The target is a bacterial nuclear transport factor 2 family protein.

Target sequence: MEADDLAAVTALVHSYAELLDGGDLDGVTQLFARAVWRSGGHELRTQEQVRRSYAGVVLYDGVPRTKHVITNVTVEVATDRATAAARSYFTVLQALPDLPLQPIIAGRYHDRFARDAGGWYFSEREIIVDLTGDLSRHYPAGAG

Starting nanobody, numbered straight along its chain: EVQLVESGGGLVQAGGSLRLSCVASGIDIYQHFIAWYRQPPGNERDWVATIFVGSIRYADSVKGRFTVSRDNAKNTLYLQMNSLEPEDTATYYCWDRFADIWGQGTLVTVSS

Co-folded model of the target and the binder:
Amino acid sequence: MEADDLAAVTALVHSYAELLDGGDLDGVTQLFARAVWRSGGHELRTQEQVRRSYAGVVLYDGVPRTKHVITNVTVEVATDRATAAARSYFTVLQALPDLPLQPIIAGRYHDRFARDAGGWYFSEREIIVDLTGDLSRHYPAGAG
Amino acid sequence: EVQLVESGGGLVQAGGSLRLSCVASGIDIYQHFIAWYRQPPGNERDWVATIFVGSIRYADSVKGRFTVSRDNAKNTLYLQMNSLEPEDTATYYCWDRFADIWGQGTLVTVSS
């Protein structure tokens, strides 16, 4: 049913937030194993490239201490039920013992999906960053 | 293909100023996490500053003396270096964290 397809694709969009906020970076890499990941004209096409990108996320006792809040989700499933697209907003909150709860980054995901016998999977993710706060405790460049 | 090309290095006296450029191609520099690093002679690369969208961060050693700015129309990142000290002598690199690409570097020499 088309409703089952919409639910499955929506669940994939949300599963990213749960995997990442849970500190399951291997799970994030696997989620995009068959996808092209895009930002600002640059593409990551291999699982190793994606893994390297997410290896930069800071973990505190195994978790990033973030909440990815996914909103404004729209999903369109193609008439042949072989592909789908989603758009969503993201807002990432972070708090640490010495950092009050605050938004650190916000933007949009433009996602594409494909379907096989095993179900739906990401075929593309484009990240468009609109707003930034203090990312230094989550995805730093400077401590290295 | 992503490329970063630094320029603007040279010899300058202590107390002087210099402006470095990092020209990007193959990407939208506004959407990328770009950092300035420097490598003093015989030493490891040290982080200098980072810019990503609207966020700019500086290493403590350069805060107040160095300023990062960006010209999106030219896809170019700048590092304005003021009140230069001999300890600022280094090859300066820009780095795109998402693409994991470094520029070739530009040498800055600060004479005492």
């Amino acid at each position: 049913m088309e409703a089952d397809d919409l639910a499955a694709v929506t669940a994939l969009v949300h599963s990213y937030a749960e995997l990442l906020d849970g500190g399951d970076l291997d799970g994030v890499t696997q989620l995009f194993a068959r996808a092209v990941w895009r930002s600002g004209g640059h593409e990551l096409r291999t699982q190793e490239q994606v893994r390297r990108s997410y290896a930069g996320v800071v973990l505190y006792d195994g978790v990033p201490r973030t909440k990815h809040v996914i909103t404004n989700v729209t999903v369109e499933v193609a008439t042949d039920r072989a592909t789908a697209a989603a758009r969503s907003y993201f807002t990432v909150l972070q708090a640490l013992p010495d950092l009050p709860l605050q938004p650190i980054i916000a933007g949009r995901y433009h996602d594409r999906f494909a379907r096989d016998a095993g179900g739906w999977y990401f075929s593309e993710r484009e990240i468009i960053v609109d707003l930034t706060g203090d990312l230094s405790r989550h995805y730093p460049a400077g401590a290295g | 293909e992503v490329q970063l090309v630094e320029s603007g290095g040279g010899l300058v006296q202590a107390g002087g100023s210099l402006r470095l450029s990092c020209v990007a191609s193959g990407i939208d520099i506004y959407q990328h996490f770009i950092a300035w690093y420097r490598q003093p002679p015989g030493n490891e690369r040290d982080w200098v500053a980072t810019i990503f969208v609207g966020s700019i961060r500086y290493a403590d050693s350069v805060k107040g003396r160095f300023t990062v700015s960006r010209d999106n129309a030219k896809n170019t990142l700048y590092l304005q270096m003021n009140s230069l000290e001999p300890e600022d002598t280094a090859t300066y690199y820009c780095w795109d964290r998402f693409a994991d690409i470094w520029g070739q570097g530009t040498l800055v020499t600060v004479s005492s």

None of these binders was made or tested, so every structure and binding effect is a prediction.

## Step 1: D28Y

The binder's Asp28, in CDR1, lay against Gly40 in a target loop, their backbones joined by a hydrogen bond. With tyrosine there, predicted affinity fell sharply, and the nanobody had no reliable placement on the target. Tyrosine can make the same backbone bond, so the trouble may have been its bulk or the loss of aspartate's influence on loop shape.

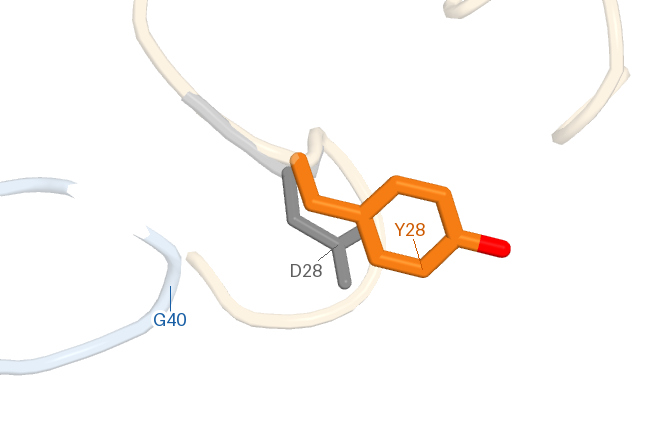
D28Y overlaid on the earlier pose near Gly40, with the old side chain gray, the new one orange and target residues blue. Each close-up shows one of several predicted models, with close polar atoms joined by dashes; the description keeps to bonds found in a majority of the models.

## Step 2: I27W and F98S

Ile27 in CDR1 only grazed the target's Gly40 and His42, while Phe98 in CDR3 rested on the target's Tyr139. The modelled interaction got much weaker after these swaps, leaving no dependable pose. Tryptophan may have crowded CDR1, or serine may have given up useful aromatic packing.

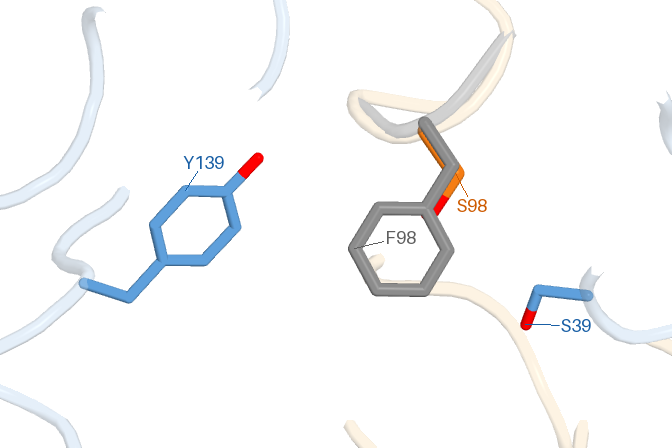
F98S overlaid on the earlier pose, beside the target's Ser39 and Tyr139.

## Step 3: G54Y

Gly54 in CDR2 hydrogen-bonded through its backbone to the target's Thr132. Swapping it for tyrosine left predicted affinity about level, and the starting design remained the running best. The new residue leaned on the target's Leu131 and bonded to the backbone of Thr132, while the binder's Trp95 picked up the target's Gly142. There was evidently room for a ring, but little to gain from it.

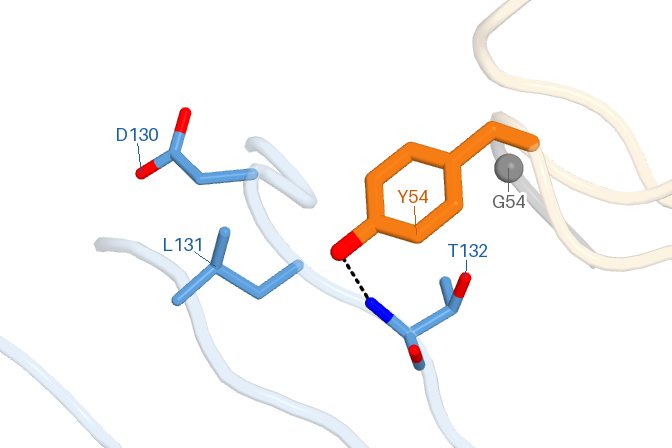
G54Y with the target's Asp130, Leu131 and Thr132.

## Step 4: Q31W and A35I

Both swaps enlarged CDR1 residues. Gln31 touched the target's Gly40 and Ile128 and hydrogen-bonded to the backbone of Val129, whereas Ala35 just brushed the target's Ala141. Predicted affinity dropped steeply, and no trustworthy pose emerged. Tryptophan may have been a poor substitute for a slender, flexible amide, though isoleucine could also have crowded its neighbours.

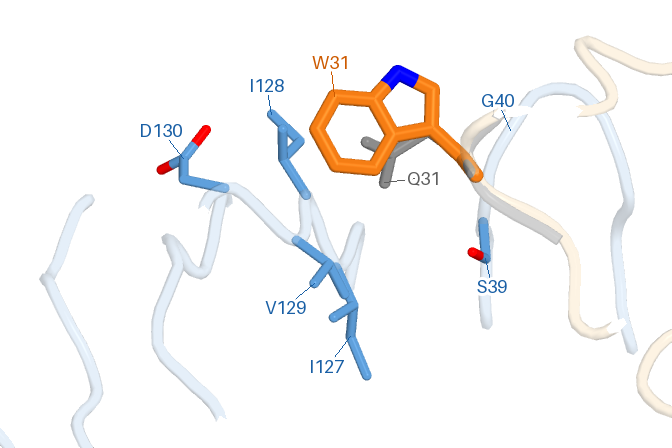
Q31W overlaid on the earlier pose, near the target's Gly40, Ile128 and Val129.

## Step 5: Q31N and R97N

This step shortened the binder's Gln31, with its bond to the target's Val129, and also Arg97 in CDR3. The arginine lay along the target's Tyr139, hydrogen-bonding to it and to the backbones of Gly56 and Pro140. A far weaker modelled interaction followed, with the binder's position uncertain. Asparagine is polar too, but it may have lacked the reach at either site.

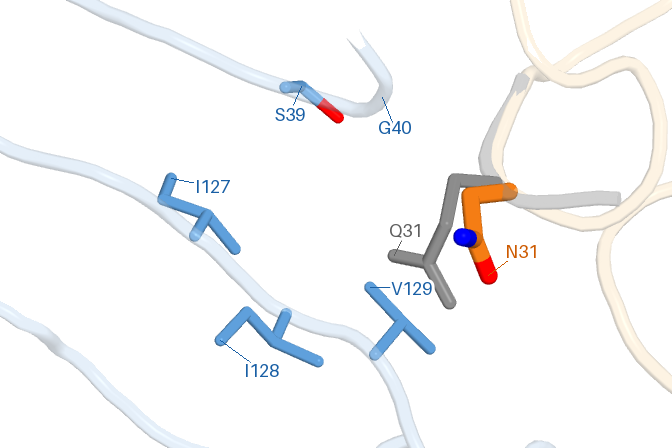
Q31N overlaid on the earlier pose, near the target's Gly40, Ile128 and Val129.

## Step 6: F52G

Phe52 in CDR2 sat on a largely hydrophobic target patch formed by Ile105, Val129, Thr132 and Leu135. Removing its side chain sent predicted affinity far down, and the complex could not be modelled with confidence. The ring probably served as an anchor, burying a greasy surface that glycine cannot cover.

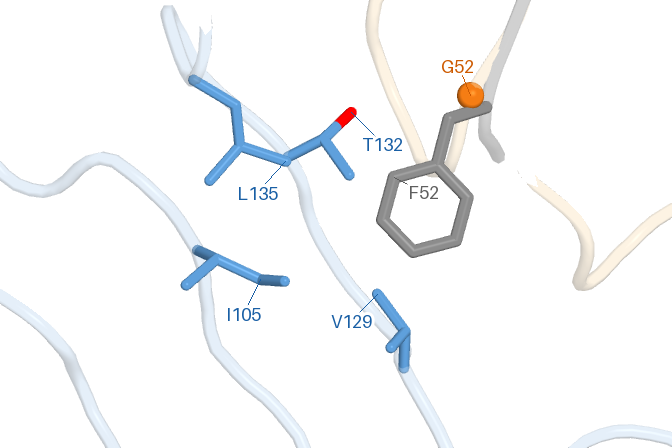
F52G overlaid on the earlier pose, among the target's Ile105, Val129, Thr132 and Leu135.

## Step 7: S55G and F98Y

Ser55 in CDR2 made hydrogen bonds with the target's Thr132 and Gly133, and the binder's Phe98 lay against the target's Tyr139. One lost its side chain and the other gained a hydroxyl. The modelled interaction weakened greatly, with no convincing pose. Glycine may have loosened CDR2, or the added hydroxyl may have fitted badly, but the pair cannot separate those explanations.

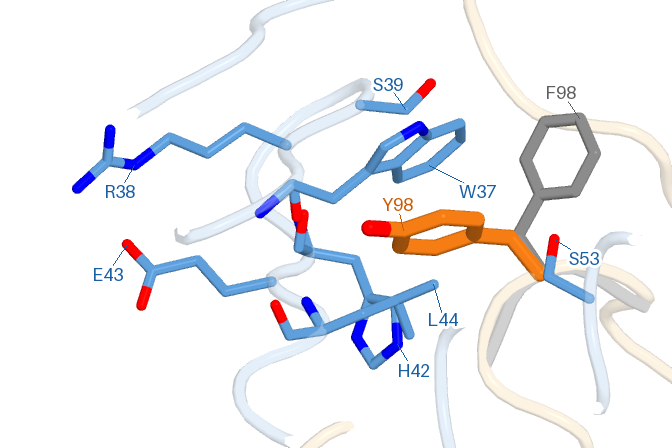
F98Y overlaid on the earlier pose, near target residues including Trp37, His42 and Leu44.

## Step 8: F33I and R57Y

Phe33 in CDR1 covered the target's Tyr139, Pro140 and Ala141, and Arg57 in CDR2 formed a salt bridge with the target's Asp134. Predicted affinity rose, and this double swap became the running best.

Ile33 still touched Tyr139 and Ala141. Tyr57 traded the salt bridge for hydrogen bonds to the target backbone at Gly133 and Leu135, and the binder's Ser55 added a bond to Thr132. The framework lost some packing at Val2 and Trp47. An exposed salt bridge is often worth little, so gripping the loop's backbone may have served better, although neither swap can be credited alone.

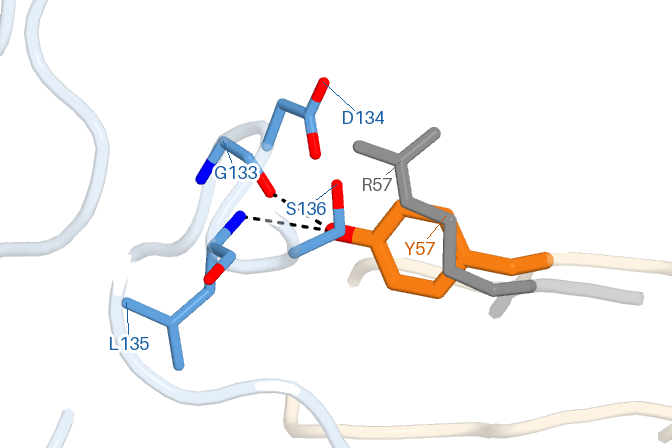
R57Y beside the target's Gly133, Asp134, Leu135 and Ser136.

## Step 9: T50F and V53L

In CDR2, Thr50 made only faint contact with the target's Ala141, while Val53 nestled against the target's Val129 and Thr132. Enlarging both brought a large fall in predicted affinity and no credible pose. Either side chain could have crowded the region around the binder's Phe52.

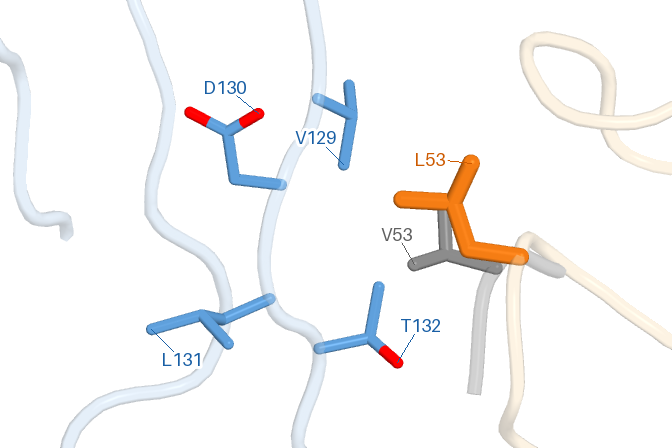
V53L overlaid on the earlier pose, along the target's Val129 to Thr132.

## Step 10: F52S

The binder's Phe52, still on the target's Ile105, Val129, Thr132 and Leu135, became serine. The modelled interaction was much weaker, and the pose was again unresolved. Serine and glycine both leave this patch uncovered, which suggests that it needs a substantial nonpolar side chain.

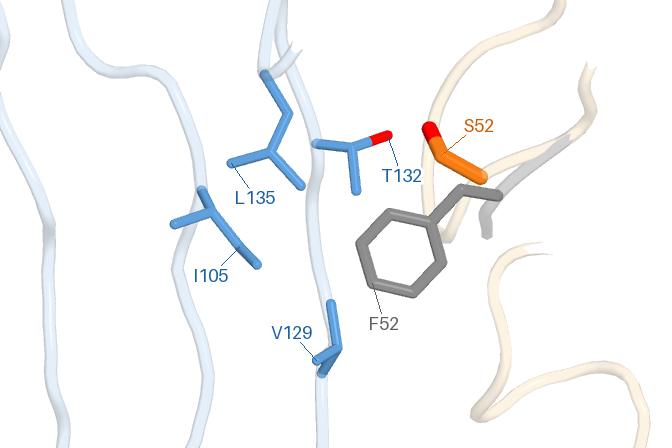
F52S overlaid on the earlier pose, among the target's Ile105, Val129, Thr132 and Leu135.

## Step 11: I33L

The binder's Ile33 touched the target's Tyr139 and Ala141. Changing it to its isomer strengthened the modelled interaction, so leucine joined Tyr57 in the running best. Leu33 rested on Ala141, and the framework's Trp47 gained a hydrogen bond to that residue's backbone. Leucine branches farther from the main chain, which perhaps let the target's tail settle more comfortably against the nanobody.

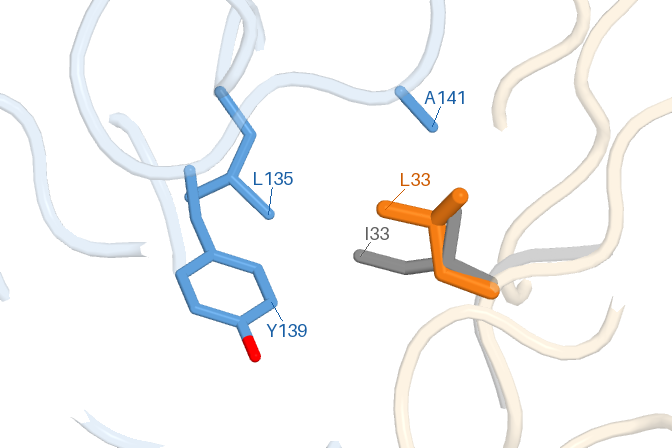
I33L with the target's Leu135, Tyr139 and Ala141.

## Step 12: D28Y

This swap returned on the updated binder, where Asp28 still lay against the target's Gly40 with a backbone hydrogen bond. Once more, predicted affinity plunged and no reliable pose was found. The changes elsewhere had apparently done nothing to ease tyrosine's fit here.

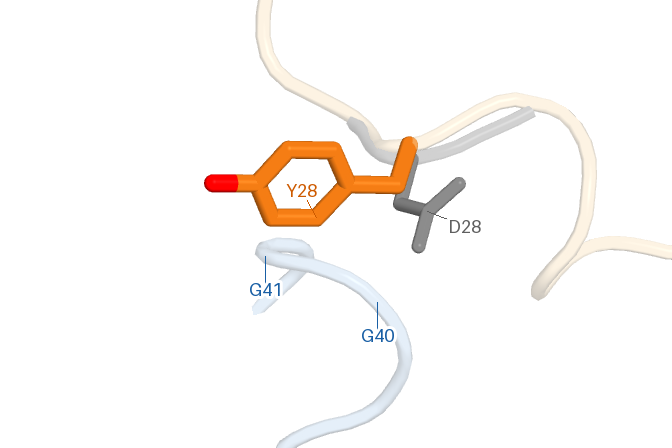
D28Y overlaid on the earlier pose, beside the target's Gly40 and Gly41.

## Step 13: R97I

The binder's Arg97 now stretched across the target's Tyr139, Pro140 and Ala141, bonding to the backbones of Gly56 and Pro140. With isoleucine, the modelled interaction got weaker. The shorter side chain hardly reached Tyr139, Pro140 or Ala141, and the binder's Trp47 and Thr50 both lost their hydrogen bonds to Ala141. A far-reaching residue here may help hold the target's tail in place.

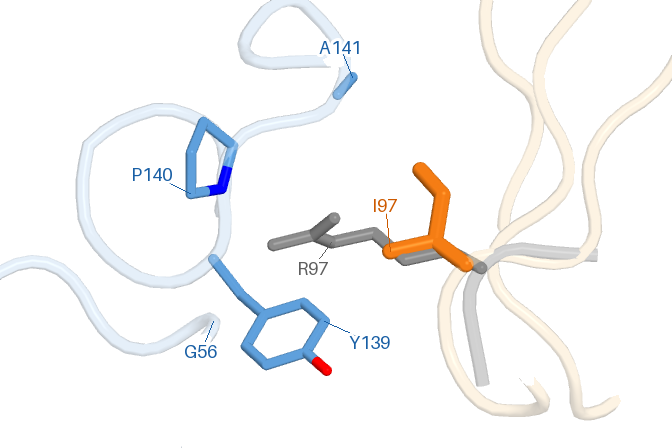
R97I with the target's Gly56, Tyr139, Pro140 and Ala141.

## Step 14: I27M

Ile27 in CDR1 was leaning on the target's His42. Methionine made no real difference to predicted affinity and was not carried forward. It only skimmed Gly40 and His42, but contacts appeared elsewhere, including a salt bridge from the binder's Asp100 to the target's Arg52. Those gains may have offset the looser packing.

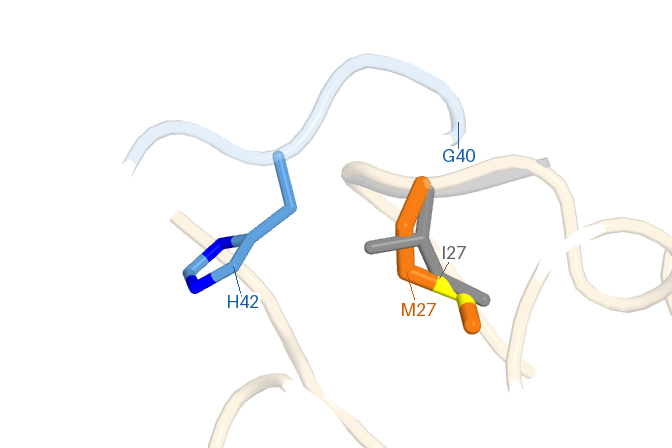
I27M near the target's Gly40 and His42.

## Step 15: T50R

The binder's Thr50 had by now formed a hydrogen bond to the backbone of the target's Ala141. Predicted affinity fell when arginine took its place. Arg50 touched Ala141 without that bond, and the binder's Trp47 lost both its own bond to Ala141 and its packing on Gly142. A long, charged side chain probably disturbed a spot better suited to a small one.

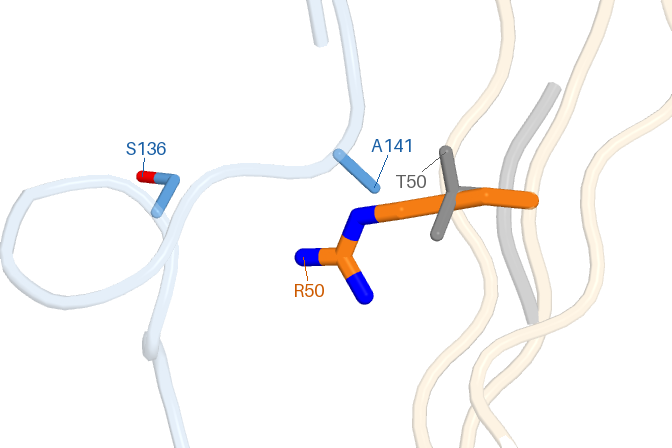
T50R with the target's Ser136 and Ala141.

## Step 16: R97W

Tryptophan replaced the binder's Arg97, which spanned the target's Tyr139 to Ala141 and bonded to the backbones of Gly56 and Pro140. The modelled interaction got stronger, and the swap entered the running best.

Trp97 packed against the target's Tyr139 and Ser53 and made a backbone hydrogen bond to Arg52, in the same helix as Ser53. The binder's Phe52 also reached Tyr139, while its His32 shifted from the target's His42 toward Ser39 and its Leu33 left Ala141. A broad ring seems able to bridge the helix and Tyr139, supplying the reach that isoleucine lacked.

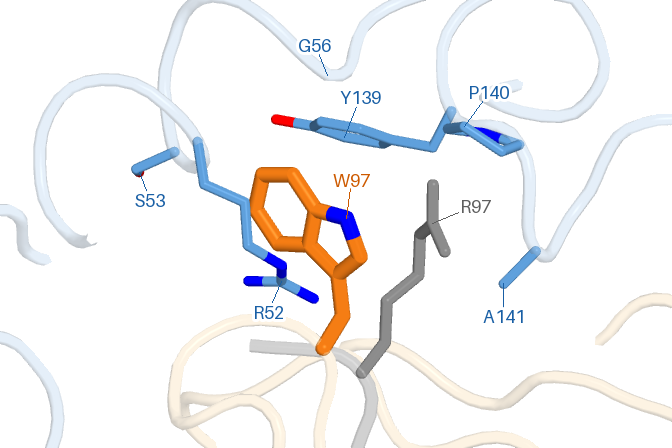
R97W with target residues including Arg52, Ser53 and Tyr139.

## Step 17: G54N and S55V

In CDR2, Gly54 and Ser55 both hydrogen-bonded to the target's Thr132, and Ser55 also bonded to the backbone of Gly133. The paired swaps lowered predicted affinity. Asn54 maintained bonding to Thr132, but Val55 only packed against Thr132 and Gly133, and the binder's Leu33 and Phe52 lost touch with the target's Tyr139. Losing serine's hydrogen bonds is a plausible cause, though asparagine may have contributed.

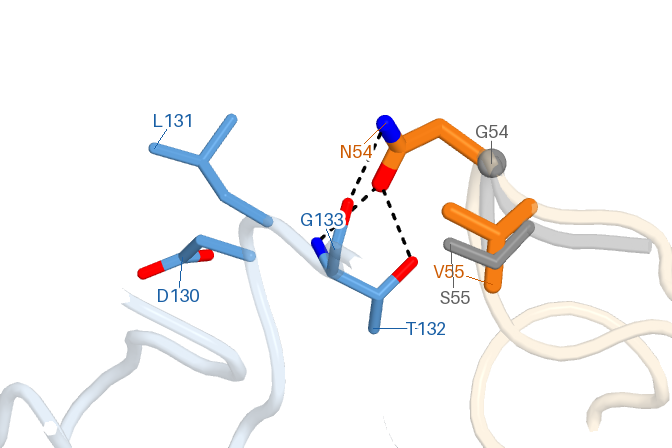
G54N and S55V along the target's Asp130 to Gly133.

## Step 18: D100E

Asp100 in CDR3 lay against the target's Arg52 and formed a salt bridge with it. Lengthening the acid by one carbon made the modelled interaction far weaker. Glu100 kept both the packing and the salt bridge, so its own contacts do not explain the drop. However, the binder's Trp97 lost its hydrogen bond to Arg52, and Phe52 and Tyr57 lost theirs to the target's Thr132 and Gly133. The extra length may have nudged the whole binder out of register.

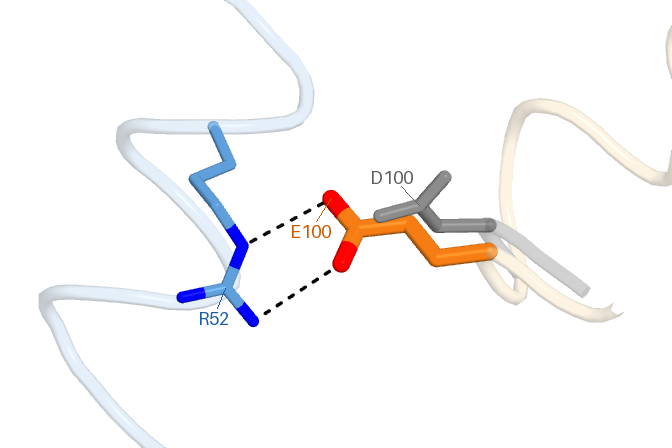
D100E beside the target's Arg52.

## What this target wants

The best design overall came from step 16 and differed from the start by F33L, R57Y and R97W. Its predicted affinity was far higher, though its interface was modelled with only moderate confidence.

Final sequence: EVQLVESGGGLVQAGGSLRLSCVASGIDIYQHLIAWYRQPPGNERDWVATIFVGSIYYADSVKGRFTVSRDNAKNTLYLQMNSLEPEDTATYYCWDWFADIWGQGTLVTVSS

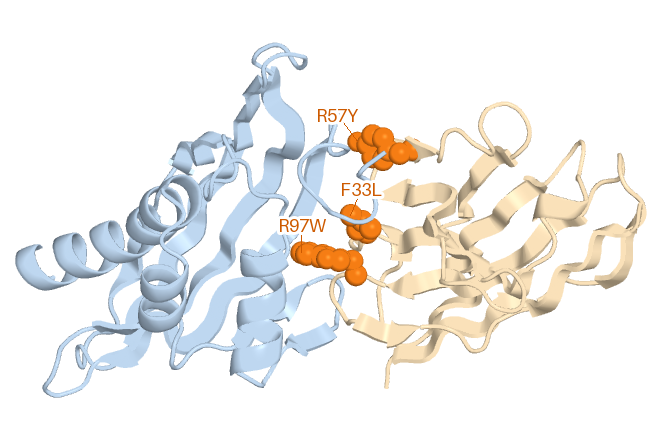
The final complex, with the target pale blue, the binder pale orange and the changed side chains as orange spheres.

The predictions favor a large hydrophobic residue at binder position 52, with phenylalanine covering the target's Ile105, Val129 and Leu135. Beside it, Gly54, Ser55 and Tyr57 hydrogen-bond along the target loop from Thr132 to Leu135. Leucine at binder position 33 and tryptophan at 97 suit the region around the target's Tyr139, while Trp47 and a small, polar Thr50 hold the backbone of Ala141.

The binder's Asp28, Gln31 and His32 bond to the target backbone at Gly40, Val129 and Ser39, respectively. In the final model, its Phe98 lay on the target surface around Trp37, His42 and Leu44, and a short acid at position 100 paired with the target's Arg52.

On the binder, the predictions argue against tiny residues at 52, tyrosine at 28, arginine at 50, isoleucine at 97 and glutamate at 100. Changes at 31, 55 and 98 fared badly only in pairs, so those warnings are less certain. Tyrosine at 54 and methionine at 27 were tolerated but brought no predicted gain.